Engineer: The target is bacterial cyclic pyranopterin monophosphate synthase, MoaC.

Target sequence: MQKKTTCVERGDKSMKITHLDNEGNINMVDVSNKQPTTRTAIAEGSITFPIKIAEDLKKNPQSKKGNIFNVAKLGGINAAKKTSDLVLLCHQINLKNVKIEIKWQENSMIVNSETTTKSETGVEIEAINAVMIALLNIYDMTKSLTKEIEINNIRLIKKTK

Starting minibinder sequence: GRRRRRRRRRLMRRLRRLLRQLERISKELERKIAELEKAEAKAGKGDDKARKKIRKIDRELDKLMKKENRVIDQAIRVLRELRRLAQ

Analyst: All structures and binding effects here are computed, and would need experiments to confirm them.

Engineer: Does p.Leu29Gln, in the binder's first helix, affect binding?

Analyst: It seems to: predicted binding improves greatly. Leucine only grazes the target's Lys96 and Asn97, on an exposed strand. Glutamine hydrogen-bonds to the Lys96 backbone and to Asn97, while binder Ser26 gains a backbone hydrogen bond with Asn97. An amide probably suits these polar groups better than a hydrocarbon does. This mutant becomes the template for further mutations.

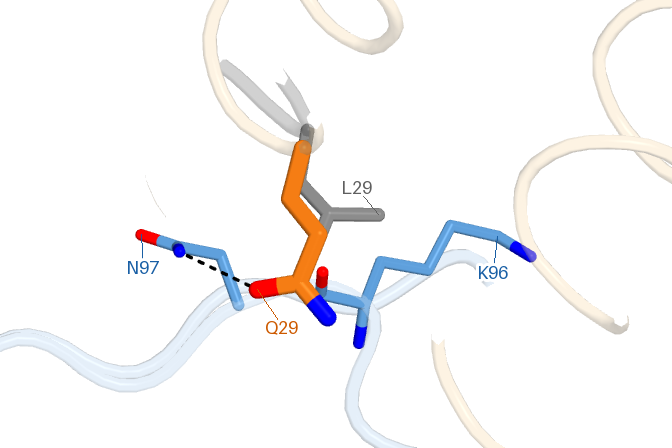
Close-up of p.Leu29Gln by target Lys96 and Asn97, with the old side chain gray, the new one orange and target residues blue. In every panel, a dashed line is a polar contact in that particular model; the description keeps to bonds found in a majority of the models.

Engineer: How would you characterise p.Ser26Asn, one turn earlier?

Analyst: Severely impaired binding is predicted. Serine makes hydrogen bonds with target Asn97, whereas asparagine only brushes that area. Binder Gln29 also loses its bond to Asn97, and binder Glu30 its salt bridge to target Lys99. The larger side chain may disturb the whole network.

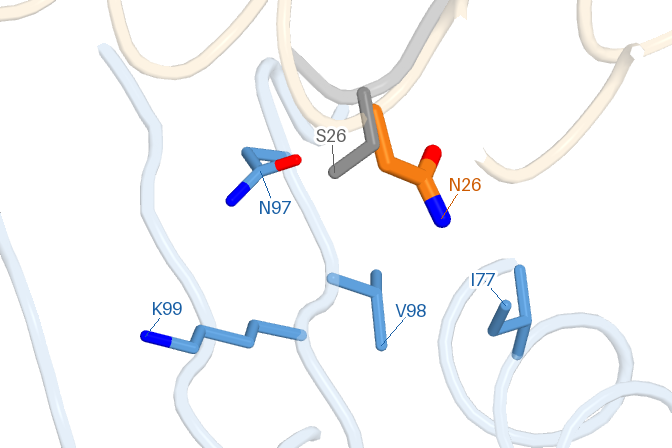
p.Ser26Asn with target Ile77, Asn97, Val98 and Lys99.

Engineer: Is p.Ile76Leu, in the second helix, beneficial, detrimental or neutral?

Analyst: Neutral, by prediction. Leucine rests more fully against Leu74 on the target's helix, but that brings no clear advantage, so isoleucine stays.

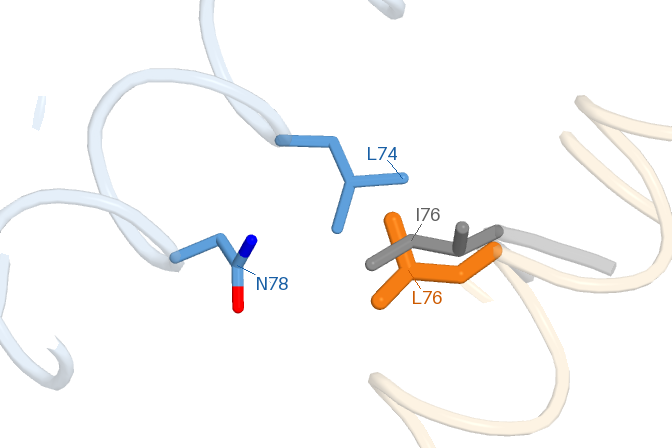
p.Ile76Leu with target Leu74 and Asn78.

Engineer: Tell me whether p.Leu19Met, in the first helix, affects binding.

Analyst: It appears to: modelled binding improves. Leucine contacts target Asn70, and methionine keeps that contact while also reaching Leu74. Its longer, flexible chain probably covers more of this hydrophobic spot. The template now carries Met19 and Gln29.

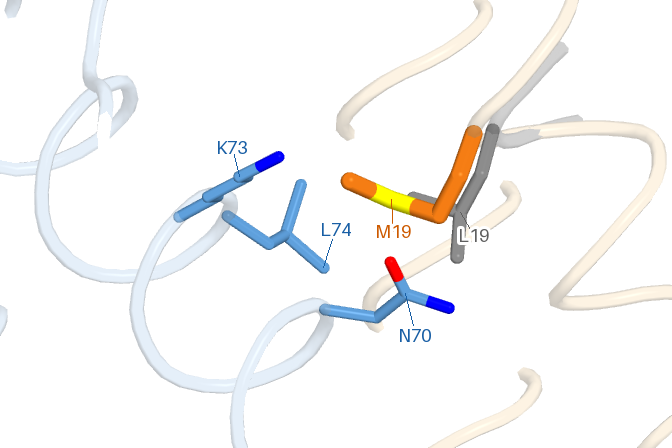
p.Leu19Met with target Asn70, Lys73 and Leu74.

Engineer: Characterise the outcome of p.Gln29Arg.

Analyst: Predicted binding is much weaker. Arginine still bonds to target Asn97, but trades the Lys96 backbone for that of Val98. Binder Ser26 loses its hydrogen bonds to Asn97, and new contacts elsewhere don't compensate. Glutamine's length and neutral amide seem to fit this lysine-flanked site better.

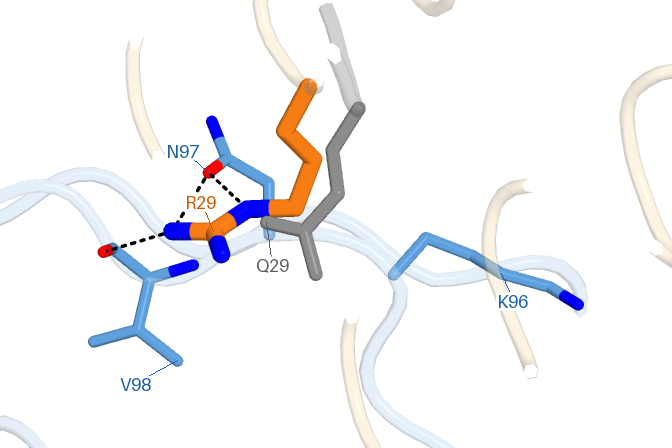
p.Gln29Arg with target Lys96, Asn97 and Val98.

Engineer: Which label fits p.Glu30Pro: beneficial, detrimental or neutral?

Analyst: Detrimental, in the prediction. Proline touches target Asn97 but gives up the salt bridge to Lys99, and binder Ser26 loses a hydrogen bond. Proline also lacks the backbone NH that a helix relies on, so distortion may add to the cost.

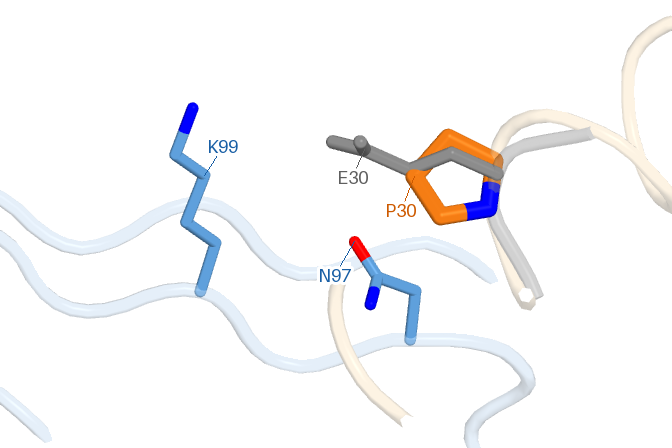
p.Glu30Pro with target Asn97 and Lys99.

Engineer: Does p.Ser26Glu make a difference?

Analyst: It seems to: computed binding weakens. Glutamate forms a salt bridge with target Lys73 in place of serine's hydrogen bonds to Asn97, and the second helix loses some contact with target Lys81 and Asn94. As with asparagine, a larger residue apparently can't do serine's job.

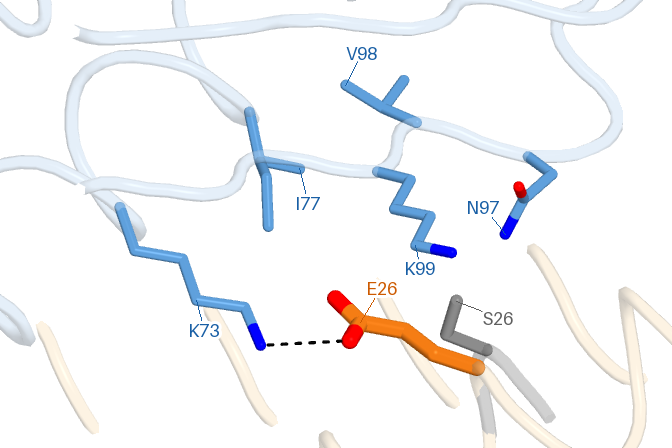
p.Ser26Glu with target Lys73, Ile77, Asn97, Val98 and Lys99.

Engineer: What is the outcome of p.Glu23Trp, in the first helix?

Analyst: Impaired binding is expected. Glutamate only skims target Lys73, and tryptophan finds no lasting partner. The contacts explain little, though removing a negative charge near a lysine could matter.

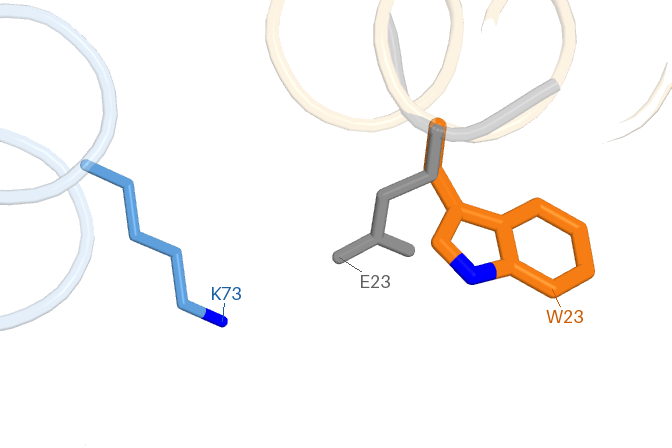
p.Glu23Trp with target Lys73.

Engineer: How would you label p.Ile76Leu on the current template?

Analyst: Predicted neutral. Both side chains lie against target Leu74, suggesting that either branched hydrophobe serves. Binder Asp62 gains a salt bridge to target Lys96 without evident benefit, and the template is unchanged.

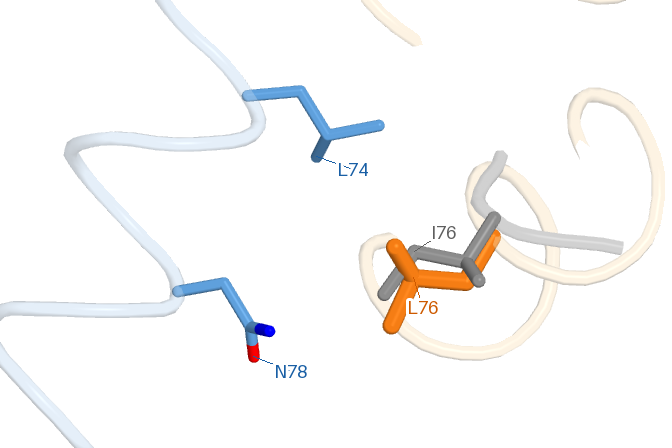
p.Ile76Leu with target Leu74 and Asn78.

Engineer: Tell me whether p.Leu22Phe, in the first helix, matters.

Analyst: It appears to: predicted binding drops sharply. Leucine hardly meets target Leu74, while phenylalanine presses against Ile77. Farther away, binder Glu40 loses its salt bridge to target Lys118, and binder Glu68 some contact with target Lys81. The ring may be bulky enough to shift how the binder sits.

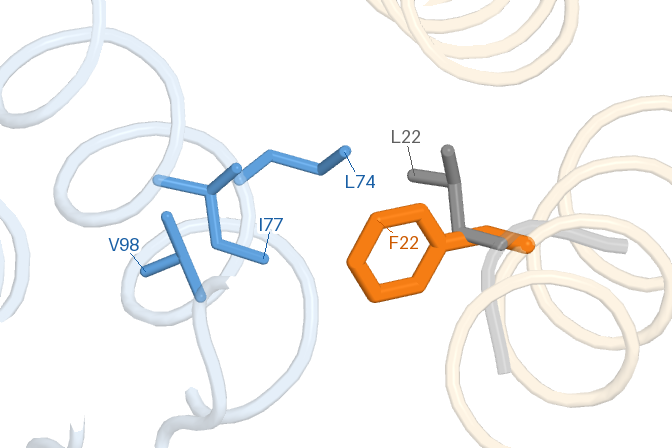
p.Leu22Phe with target Leu74, Ile77 and Val98.

Engineer: Characterise p.Leu36Tyr, farther along that helix.

Analyst: Modelled binding is impaired. Tyrosine lies against target Lys118, which leucine only grazes, but binder Asp58 switches its salt bridge from Lys118 to Lys96. The ring possibly displaces a more useful pairing.

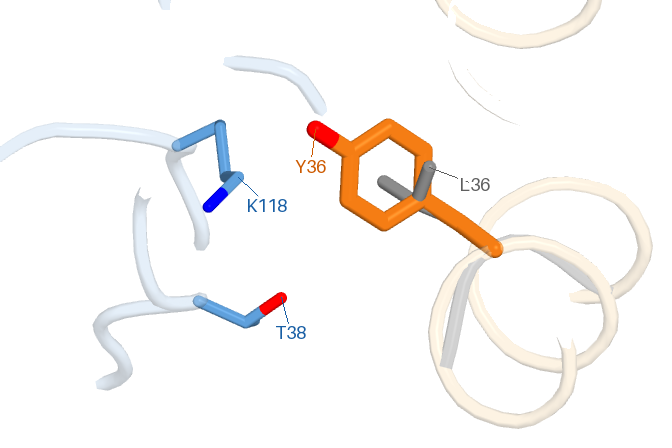
p.Leu36Tyr with target Thr38 and Lys118, the old binder overlaid on the new pose.

Engineer: Beneficial, detrimental or neutral for p.Glu23Pro?

Analyst: Predicted detrimental. Like tryptophan, proline makes no stable target contact, and binder Leu79 comes away from target Leu74. Both replacements remove the charge near target Lys73, which may be their shared cost, and proline could also bend the helix.

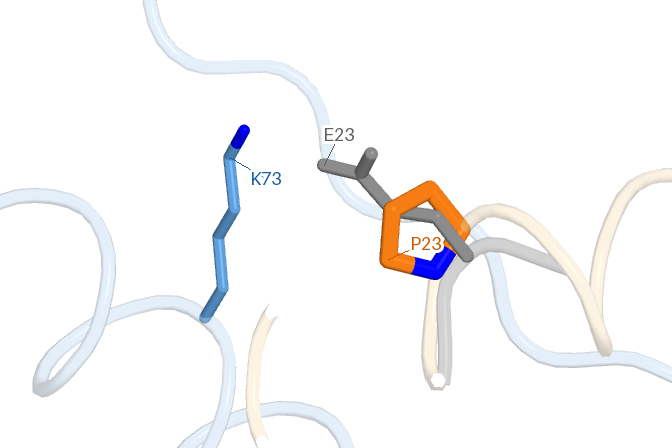
p.Glu23Pro with target Lys73.

Engineer: Does p.Asp58Glu, in the second helix, affect binding?

Analyst: It doesn't appear to in the prediction. Either acid forms the salt bridge with target Lys118, so the extra length seems unimportant. The template keeps aspartate.

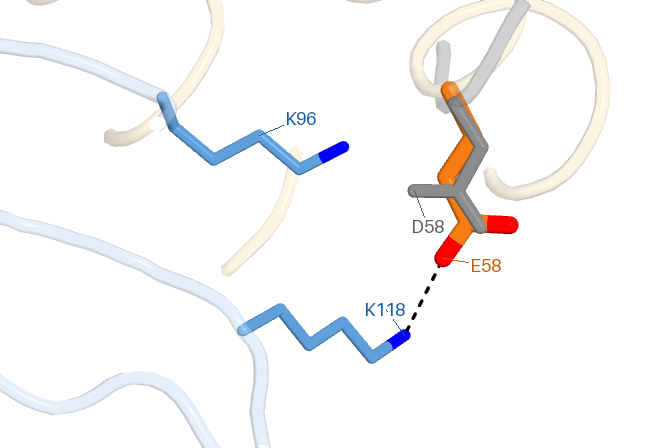
p.Asp58Glu with target Lys96 and Lys118.

Engineer: How does p.Arg83Glu, near the binder's C-terminus, fare?

Analyst: Computed binding is essentially unchanged. Glutamate makes more contact than arginine with Lys65 in a target loop, but forms no salt bridge. Gains and losses elsewhere may cancel, and arginine stays.

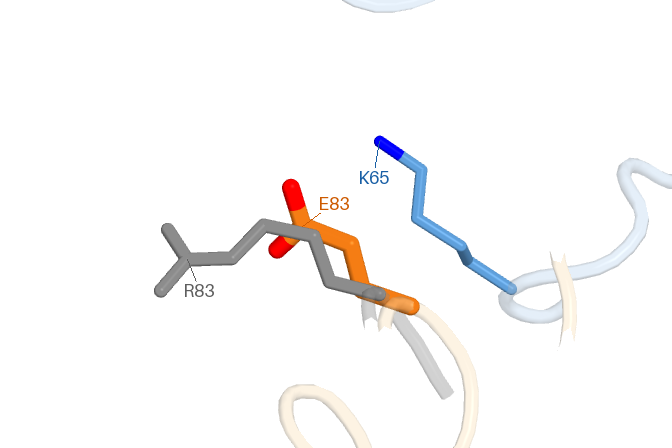
p.Arg83Glu with target Lys65.

Engineer: Choose a label for p.Ala75Phe, in the second helix.

Analyst: Strongly detrimental, by prediction. Alanine already sits against target Leu74. Phenylalanine touches it too and reaches Asn70, but binder Met19 and Leu79 both lose their hold on Leu74. The ring probably crowds out its neighbours.

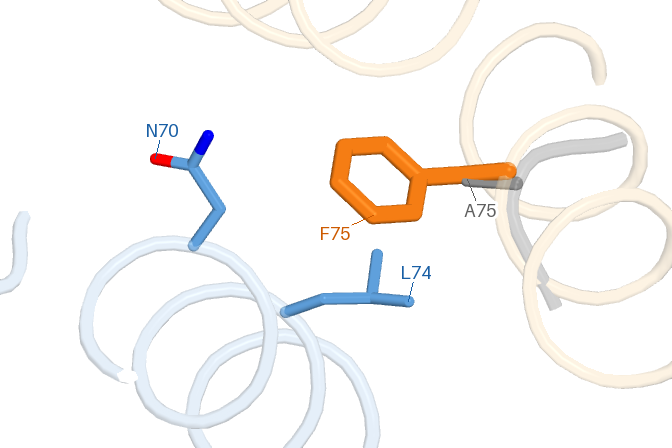
p.Ala75Phe with target Asn70 and Leu74.

Engineer: Tell me whether p.Glu40Leu, late in the first helix, affects binding.

Analyst: It seems to: predicted binding improves. The salt bridge to target Lys118 goes, and leucine nestles against that lysine and Thr37. Binder Leu36 now lies against Lys118 too, and binder Glu37 hydrogen-bonds to target Thr38. Lysine has a long hydrocarbon stem, and covering it may be worth more here, since binder Asp58 still pairs with the charge. Leu40 joins the template.

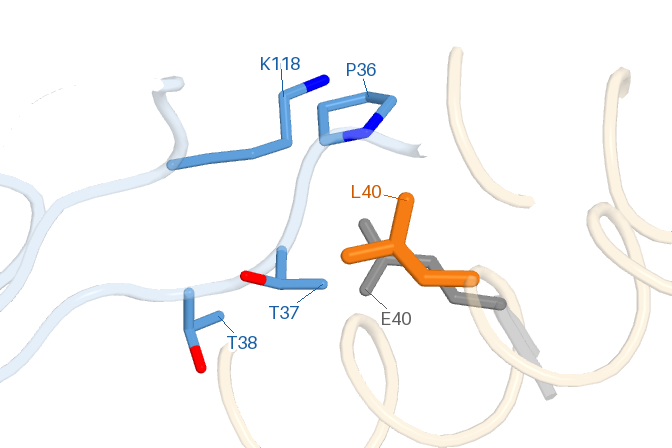
p.Glu40Leu with target Pro36, Thr37, Thr38 and Lys118.

Engineer: Characterise p.Ser26Asn on this template.

Analyst: Predicted binding is again severely impaired. Serine's hydrogen bonds to target Asn97 disappear, as does the one from binder Gln29. The repeated pattern suggests that these two binder residues work together.

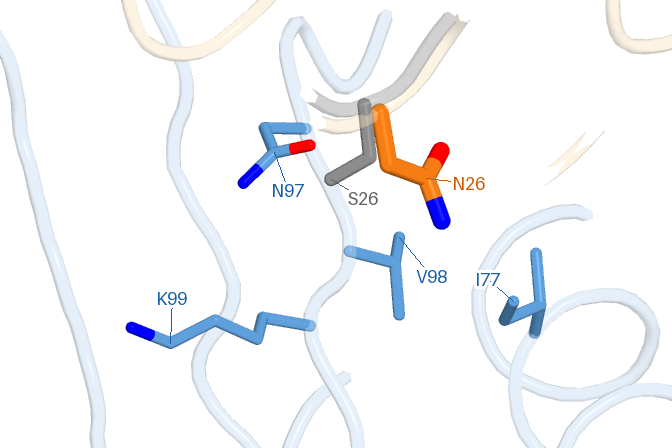
p.Ser26Asn with target Ile77, Asn97, Val98 and Lys99.

Engineer: Is p.Asn69Asp, in the second helix, beneficial, detrimental or neutral?

Analyst: Neutral, as modelled. A hydrogen bond to target Lys81 becomes a salt bridge. Binder Glu68 already pairs with that lysine, so another acid may add little. Asparagine stays.

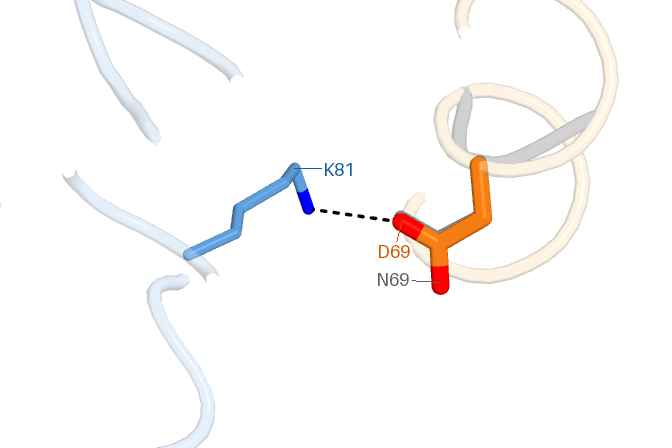
p.Asn69Asp with target Lys81, the old binder overlaid on the new pose.

Engineer: Which design is best overall?

Analyst: The one carrying p.Leu19Met, p.Leu29Gln and p.Glu40Leu. It is predicted to bind far better than the starting design, with a confidently modelled interface.

Final sequence: GRRRRRRRRRLMRRLRRLMRQLERISKEQERKIAELEKALAKAGKGDDKARKKIRKIDRELDKLMKKENRVIDQAIRVLRELRRLAQ

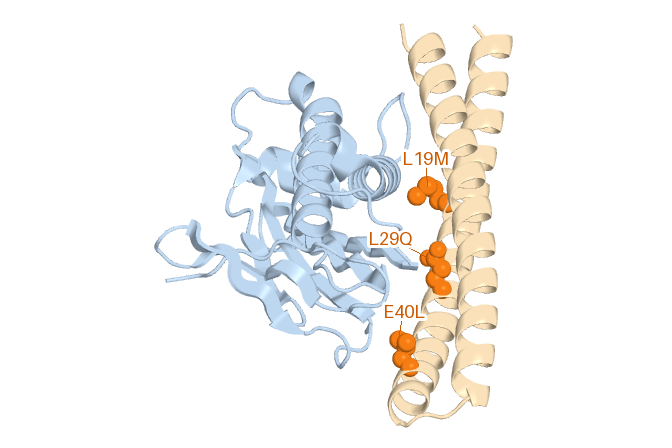
The final complex, with the target pale blue, the binder pale orange and side chains that differ from the start as orange spheres.

Engineer: What does this target want from a binder?

Analyst: At the target's Lys96 and Asn97, the predictions favor precise hydrogen bonding from a small serine at binder position 26 and glutamine at 29. Around target Leu74, they favor aliphatic side chains: methionine at binder position 19, alanine at 75 and isoleucine or leucine at 76, with Ile72 and Leu79 completing the patch.

The target's lysines pair with binder acids: Lys99 with Glu30, Lys118 with Asp58, Lys96 with Asp62 and Lys81 with Glu68. Yet more salt bridges aren't automatically better, and leucine is preferred at binder position 40, against the stem of target Lys118.

The predictions argue against aromatic rings at binder positions 22, 23, 36 and 75, proline at 23 or 30, arginine at 29 and larger replacements for Ser26. A new contact seems worthwhile mainly when it leaves the neighbouring ones intact.